# Residue replacements in a minibinder against a thioesterase-like protein

The target is a fluoroacetyl-CoA-specific thioesterase-like domain-containing protein.

Target sequence: MLETGIKGKDTVKVVSENTAAAVGSGTLLVFATPAMIALMEKTACNSVMPFLEEGCGTVGTMLNVKHMAATPVGMTVTCESELIETDGRRLVFKVTASDEAGVIGEGTHERFIVNNEKFQNKADQKGK

Starting binder sequence: RNWEGLEFDSFEEFKDFFDDEFSDILVEYPGSPELLAEAREYNAASDAALARFIARHGAEALNQ

Folding the sequences together gives this model.
């Protein structure tokens, strides 16, 4: 049963490939904002996956987050998520990212439960 | 969307229909503020249709 309070946790090491310079979101060799957001999505998505019916997943629809501190190559970023609201297929998460020195980003993230095959088919039809 | 009075012969048909309907909503309105309003209408319609399904077939039909 999907219930509020479900938590997720995941980590990533800051490497040259996930810096702002490498991904094109900036010019500096620091952890990219898009990479932090990707980690936040991955963490939230994985945290609820065991509670979904077979063949279902979630799709992200909103992020309202701040990236408040830079993290250089060589450090580790940890994301923690918590499911704080549900409404049918709608899921709302609190997400927080930290490095070894403290919090580097936080906010909310919204996802919706979908049947994977049906959603993929509808998305593909848009490309035609 | 017109979901009034929908009836289904099996719970599998019920789930298939509403999974498809929600996928249409989400693909059409990704990230839109209107998505929340559509999702609430979807929830109300699917809950009403589920209640009709149970009334017609009995709660044990949900296990088929």
């Amino acid at each position: 049963m999907l219930e509020t309070g479900i938590k997720g946790k995941d980590t990533v090491k800051v490497v040259s490939e996930n810096t702002a310079a490498a991904v094109g979101s900036g010019t500096l060799l620091v952890f990219a904002t898009p990479a932090m957001i990707a980690l936040m999505e991955k963490t939230a998505c994985n945290s609820v996956m065991p509670f979904l019916e077979e063949g279902c997943g979630t799709v992200g629809t909103m992020l309202n987050v701040k990236h408040m501190a830079a993290t250089p190559v060589g450090m580790t970023v940890t994301c923690e998520s918590e499911l704080i609201e549900t409404d049918g297929r709608r899921l709302v998460f609190k997400v927080t990212a930290s490095d070894e020195a403290g919090v580097i980003g936080e906010g909310t993230h919204e996802r919706f439960i979908v049947n994977n095959e049906k959603f993929q088919n509808k998305a593909d039809q848009k490309g035609k | 969307r017109n979901w009034e009075g929908l009836e289904f012969d099996s719970f599998e048909e019920f789930k298939d229909f509403f999974d498809d309907e929600f996928s249409d909503i989400l693909v059409e309105y990704p990230g839109s503020p209107e998505l929340l309003a559509e999702a609430r209408e979807y929830n109300a319609a699917s809950d009403a249709a589920l209640a009709r399904f149970i009334a017609r077939h009995g709660a044990e039909a949900l296990n088929q």

All structures and outcomes here are computed predictions, and none has been tested experimentally.

## Serine 23 to glutamate

Problem: What happens when serine 23, in the binder's first helix, changes to glutamate?

Solution: Predicted affinity falls, and the starting design remains the incumbent, the best design so far. Ser23 fits against target Lys118 and Phe119 and hydrogen-bonds to the Phe119 backbone. The mutant cannot be placed reliably on the target, suggesting that this snug site does not accommodate a longer, charged side chain.

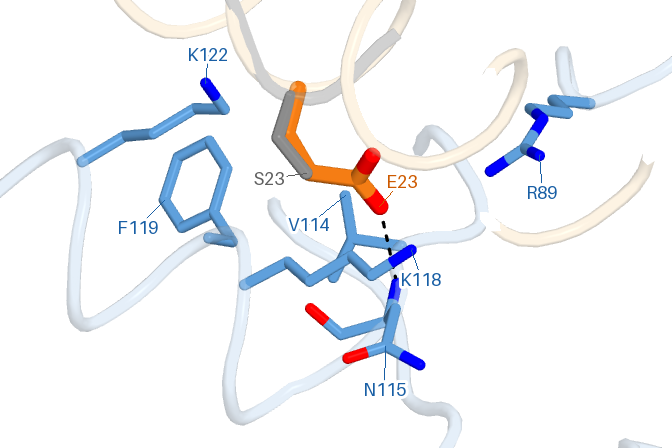
Serine 23 (gray) to glutamate (orange), with target residues in blue, including Lys118, Phe119 and Lys122. The close-ups each come from a single predicted structure, whose polar contacts are dashed; the text follows the consensus of the predictions, so the two can differ.

## Serine 46 to tyrosine

Problem: How does changing serine 46 to tyrosine, in the second helix, affect the binder?

Solution: The mutant is a better predicted binder and becomes the incumbent. Neither side chain makes a lasting contact with the target, so the contacts do not explain the gain.

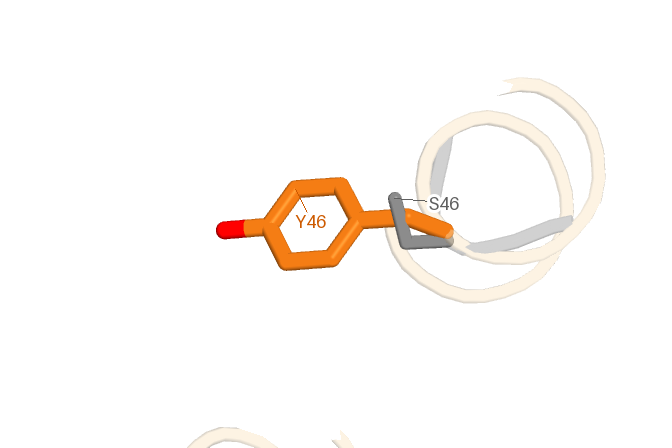
Serine 46 to tyrosine, with no target residue near enough to draw.

## Proline 30 to methionine

Problem: What follows from changing proline 30 to methionine in a binder loop?

Solution: The modelled interface improves, and Met30 is carried forward. Proline has no consistent partner, whereas methionine reaches target strand residues Val59 and Thr61. Binder Phe22 also gains contact with target Val114. The flexible, nonpolar side chain probably helps by covering surface that proline leaves exposed.

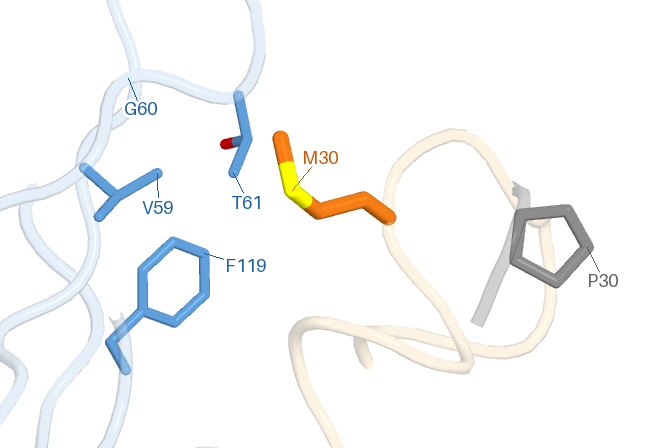
Proline 30 to methionine near target Val59, Gly60, Thr61 and Phe119, with the old binder superimposed on the new pose.

## Phenylalanine 17 to tyrosine

Problem: What is the effect of phenylalanine 17 to tyrosine in the binder's first helix?

Solution: Predicted affinity is about the same, and the incumbent keeps Phe17. Neither ring engages the target steadily, so the added hydroxyl has no evident partner there.

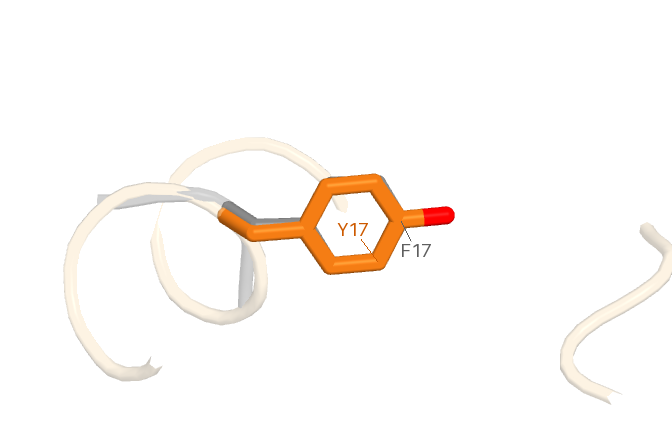
Phenylalanine 17 to tyrosine, with no target residue within drawing range.

## Glutamate 4 to aspartate

Problem: How does the binder fare with glutamate 4 to aspartate, in a loop near its amino terminus?

Solution: The replacement is predicted to be harmless but brings no gain, so Glu4 stays. It shortens the side chain and preserves the charge, and neither acid holds a contact with the target.

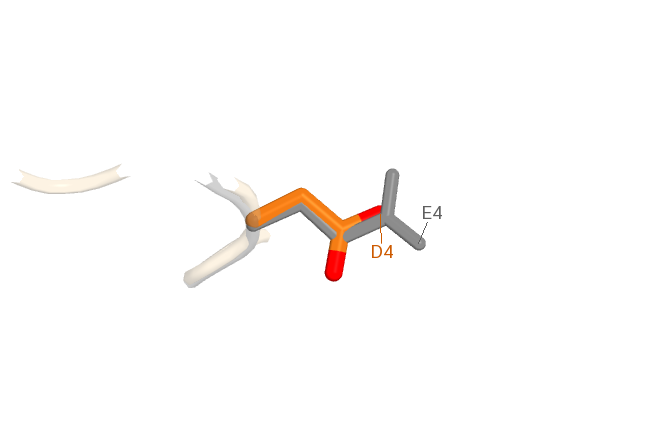
Glutamate 4 to aspartate, with no target residue close enough to show.

## Leucine 26 to lysine

Problem: What does leucine 26 to lysine do in the binder's first helix?

Solution: Predicted affinity falls sharply, and Leu26 is retained. Leucine nestles among target Val59, Phe112 and Phe119, while the lysine mutant has no dependable bound arrangement. The likely cause is the cost of stripping water from a charge to bury it in a hydrophobic patch.

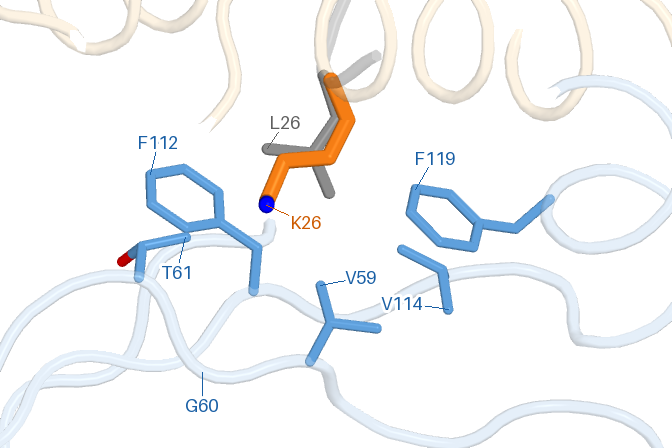
Leucine 26 to lysine among target residues including Val59, Phe112 and Phe119.

## Aspartate 24 to tryptophan

Problem: How does the calculation treat aspartate 24 to tryptophan in the binder's first helix?

Solution: The mutant is disfavored, and the incumbent stands. Asp24 lies against target Lys122 and forms a salt bridge with it. Tryptophan still touches the lysine but cannot pair with its charge. New contacts from binder Asp19 to target Lys118 and binder Met30 to target Phe119 apparently do not make up the loss.

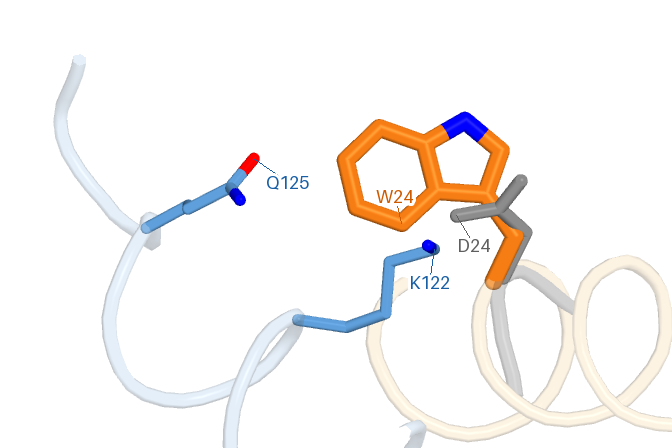
Aspartate 24 to tryptophan beside target Lys122 and Gln125.

## Lysine 15 to glycine and leucine 36 to phenylalanine

Problem: What results from combining lysine 15 to glycine in the binder's first helix with leucine 36 to phenylalanine in its second?

Solution: This mutant is a far poorer predicted binder, and neither replacement is kept. Glycine loses a glancing contact with target Glu53, phenylalanine meets target Arg90 as leucine does, and binder Met30 gains contact with target Phe119. These modest shifts do not explain so large a drop. Glycine may destabilize the helix, or the ring may fit awkwardly, but their effects cannot be separated.

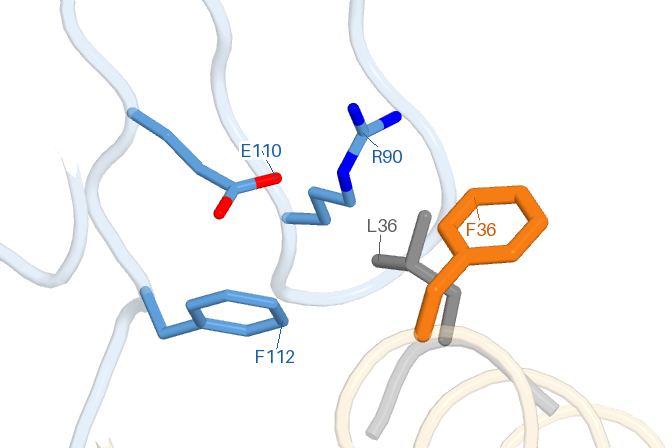
Leucine 36 to phenylalanine near target Arg90, Glu110 and Phe112.

## Arginine 40 to lysine

Problem: What comes of arginine 40 to lysine in the binder's second helix?

Solution: Predicted affinity holds roughly level, and Arg40 remains. Arginine only grazes target Asp87, whereas lysine forms a salt bridge with it. The new pairing may repay little more than the cost of displacing water and restraining a flexible side chain.

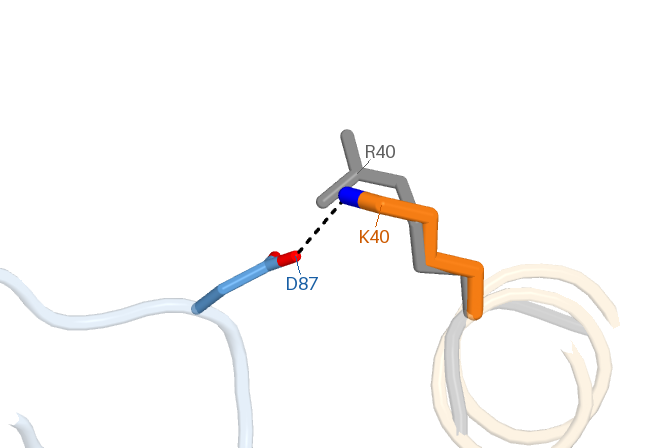
Arginine 40 to lysine beside target Asp87.

## Aspartate 20 to serine

Problem: How does the binder respond to aspartate 20 to serine in its first helix?

Solution: The change is predicted to be harmless, though the incumbent keeps Asp20. Serine still rests against target Lys118 but gives up salt bridges to both Lys118 and Lys122. Binder Asp16 and Asp24 also pair with these lysines in the incumbent, which may make this charge dispensable.

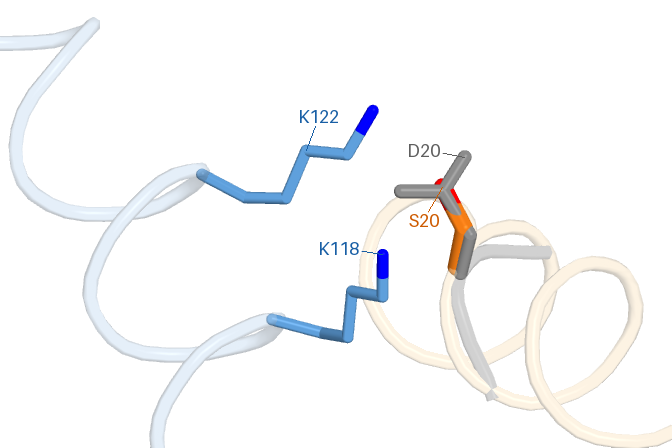
Aspartate 20 to serine near target Lys118 and Lys122.

## Asparagine 43 to aspartate

Problem: What happens with asparagine 43 to aspartate in the binder's second helix?

Solution: The modelled interface deteriorates, so Asn43 stays. Its amide hydrogen-bonds to target Asp87. Aspartate has nearly the same shape but sets one negative charge beside another. Repulsion and the lost bond probably outweigh a new contact between binder Met30 and target Phe119.

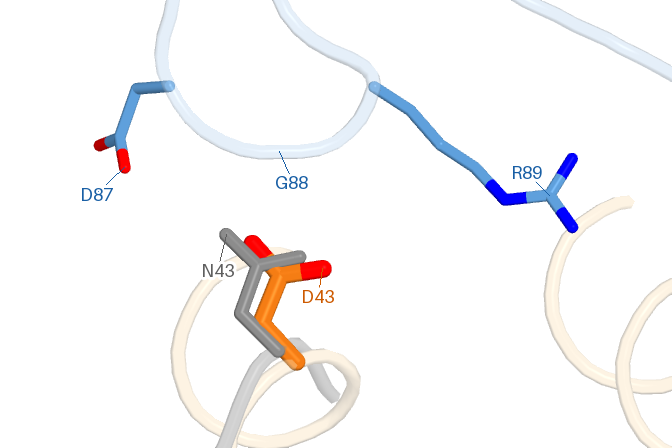
Asparagine 43 to aspartate beside target Asp87, Gly88 and Arg89.

## Methionine 30 to glutamine and asparagine 43 to histidine

Problem: How do methionine 30 to glutamine, in the binder's loop, and asparagine 43 to histidine, in its second helix, fare together?

Solution: The pair is strongly disfavored by the calculation and is dropped. Gln30 keeps contact with target Thr61 and hydrogen-bonds to the backbone of target Gly60, but loses methionine's contact with Val59. His43 leans on target Gly88 and lacks the hydrogen bond to Asp87. Either loss could matter, and this mutant cannot apportion the blame.

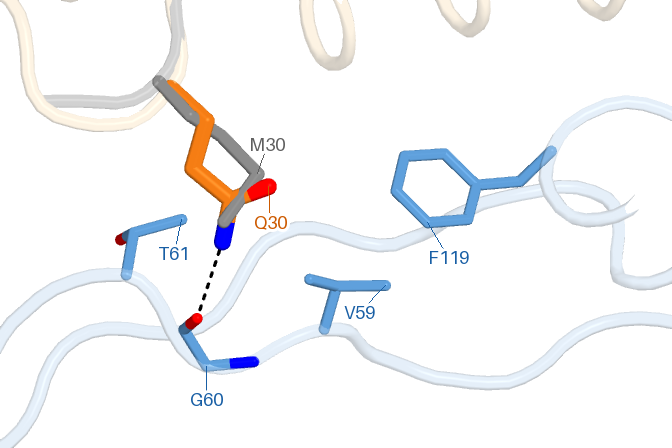
Methionine 30 to glutamine near target Val59, Gly60, Thr61 and Phe119.

## Valine 27 to tryptophan and leucine 35 to methionine

Problem: What results from valine 27 to tryptophan in the binder's first helix, together with leucine 35 to methionine in its second?

Solution: Predicted affinity rises, and both replacements enter the incumbent. Val27 touches target Phe119 and Lys122, and tryptophan extends that reach along the target helix to Ala123 and Lys126. Met35, like leucine, sits against target Phe112.

Elsewhere, binder Asp19 gains contact with target Lys118. The binder loses the Asp20 salt bridge to target Lys122, the Phe22 contact with target Val114, and the Ser23 hydrogen bond to target Phe119. Broader coverage by the large ring plausibly outweighs these losses, but neither replacement is tested alone, so the credit belongs to the pair.

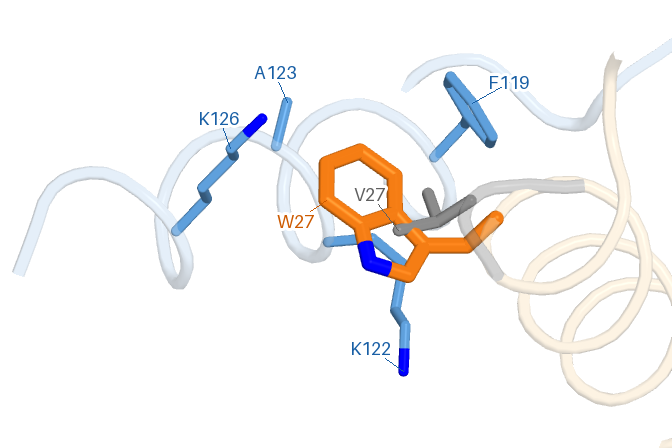
Valine 27 to tryptophan alongside target Phe119, Lys122, Ala123 and Lys126.

## Phenylalanine 18 to valine and leucine 36 to isoleucine

Problem: What is the joint effect of phenylalanine 18 to valine and leucine 36 to isoleucine, in the binder's first and second helices?

Solution: The mutant is a comparable predicted binder, and neither replacement is adopted. Both side chains at position 18 merely brush target Arg89, and isoleucine preserves the contact with target Arg90. Binder Asp19 slips away from target Lys118, apparently at little cost.

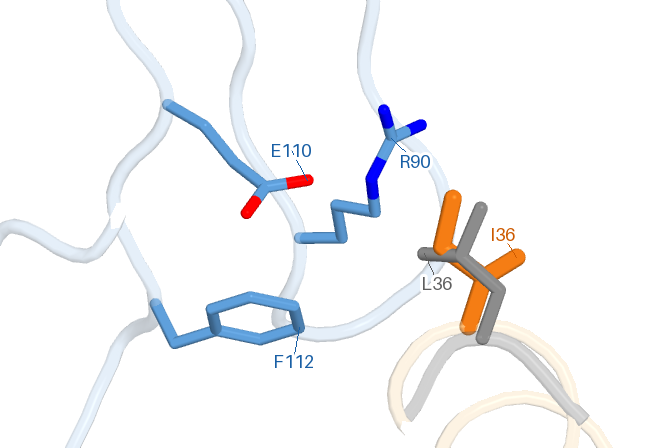
Leucine 36 to isoleucine near target Arg90, Glu110 and Phe112.

## Leucine 36 to glutamine

Problem: What does leucine 36 to glutamine do in the binder's second helix?

Solution: Predicted affinity scarcely moves, and Leu36 stays. Glutamine lies against target Arg90 just as leucine does, while binder Asp19 again loses touch with target Lys118. Contact with this arginine does not appear to require a hydrophobic side chain.

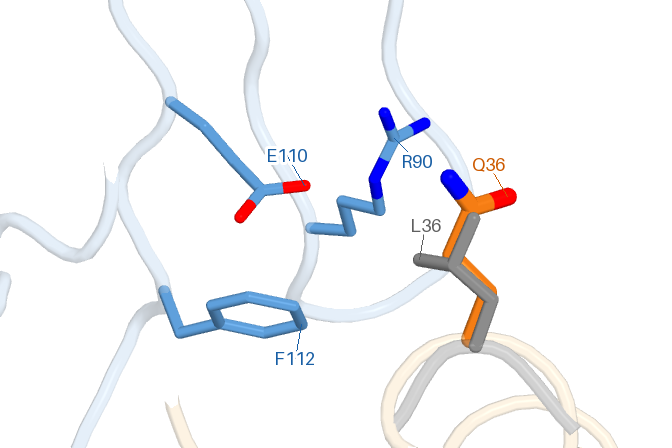
Leucine 36 to glutamine near target Arg90, Glu110 and Phe112.

## Phenylalanine 22 to asparagine

Problem: How does the binder fare with phenylalanine 22 to asparagine in its first helix?

Solution: The replacement is predicted to be very harmful, and Phe22 is retained. The ring presses against target Arg89 and Phe112. Asparagine still touches Arg89 and hydrogen-bonds to it and to the backbone of target Ile113, but no longer reaches Phe112.

Although binder Ala39 gains contact with target Phe112, binder Leu26 loses target Val59, and target Arg89 loses its salt bridge to binder Asp19 and its hydrogen bond to binder Tyr42. The ring seems both to bury nonpolar surface and to position its neighbors, roles the new hydrogen bonds do not fill.

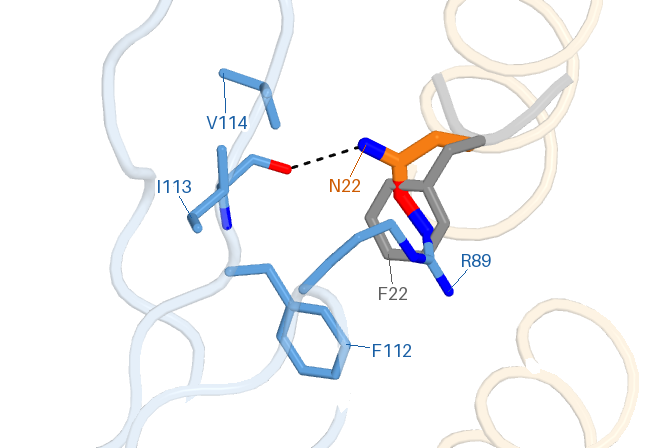
Phenylalanine 22 to asparagine among target Arg89, Phe112, Ile113 and Val114.

## Methionine 35 to valine

Problem: What follows from methionine 35 to valine in the binder's second helix?

Solution: The mutant is a poorer predicted binder, so Met35 remains. Methionine, like leucine before it, rests against target Phe112, while valine hardly reaches the ring. Its shorter side chain is the likely cause, perhaps compounded by valine's weaker preference for helices.

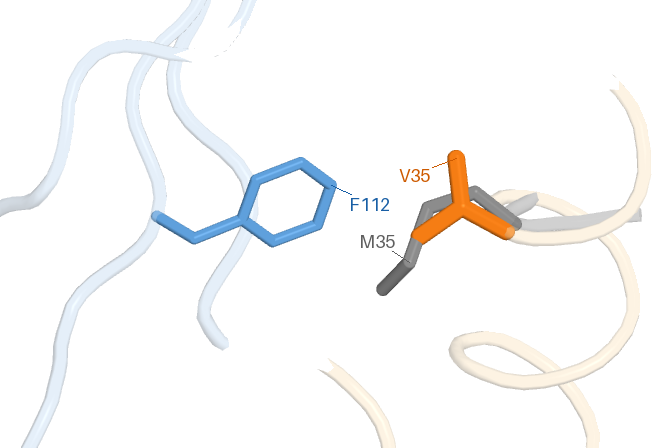
Methionine 35 to valine beside target Phe112.

## The final design and what the target wants

The best design is a far better predicted binder than the start, and its interface is modelled with confidence. It carries valine 27 to tryptophan, proline 30 to methionine, leucine 35 to methionine and serine 46 to tyrosine.

Final binder sequence: RNWEGLEFDSFEEFKDFFDDEFSDILWEYMGSPEMLAEAREYNAAYDAALARFIARHGAEALNQ

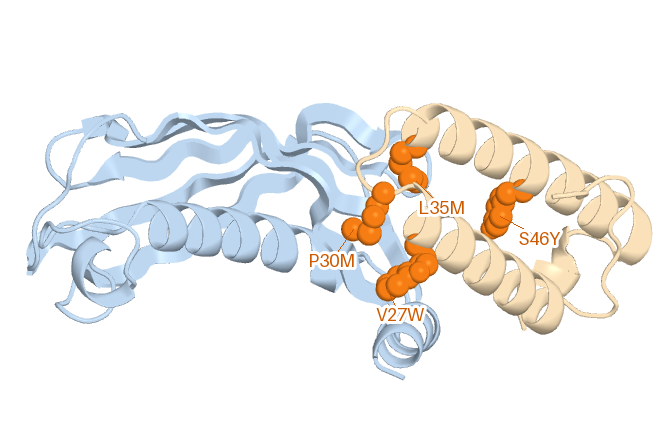
The whole final complex, with the target pale blue, the binder pale orange and side chains that differ from the start as orange spheres.

The predictions favor nonpolar coverage of the target surface around Val59, Thr61, Phe112 and Phe119. On the binder, that means an aromatic ring at position 22, leucine at 26, methionine at 30 and a hydrophobic side chain at 35 long enough to reach target Phe112. Binder Trp27, lying along the target helix, is favored in combination with Met35.

Around this core, the calculation prefers the binder's small Ser23, an acid at 24 facing target Lys122, and a neutral amide at 43 for target Asp87. Binder Tyr46 is also favored, for reasons the contacts do not reveal. Binder positions 4, 17, 18, 20, 36 and 40 each tolerate at least one alternative.

The predictions argue against a long, charged side chain at binder position 23 or 26, a small polar one at 22, a short one at 35, loss of the acid at 24 and a negative charge at 43. An added salt bridge or hydrogen bond does not by itself ensure higher predicted affinity, particularly when it comes at the expense of nonpolar contact.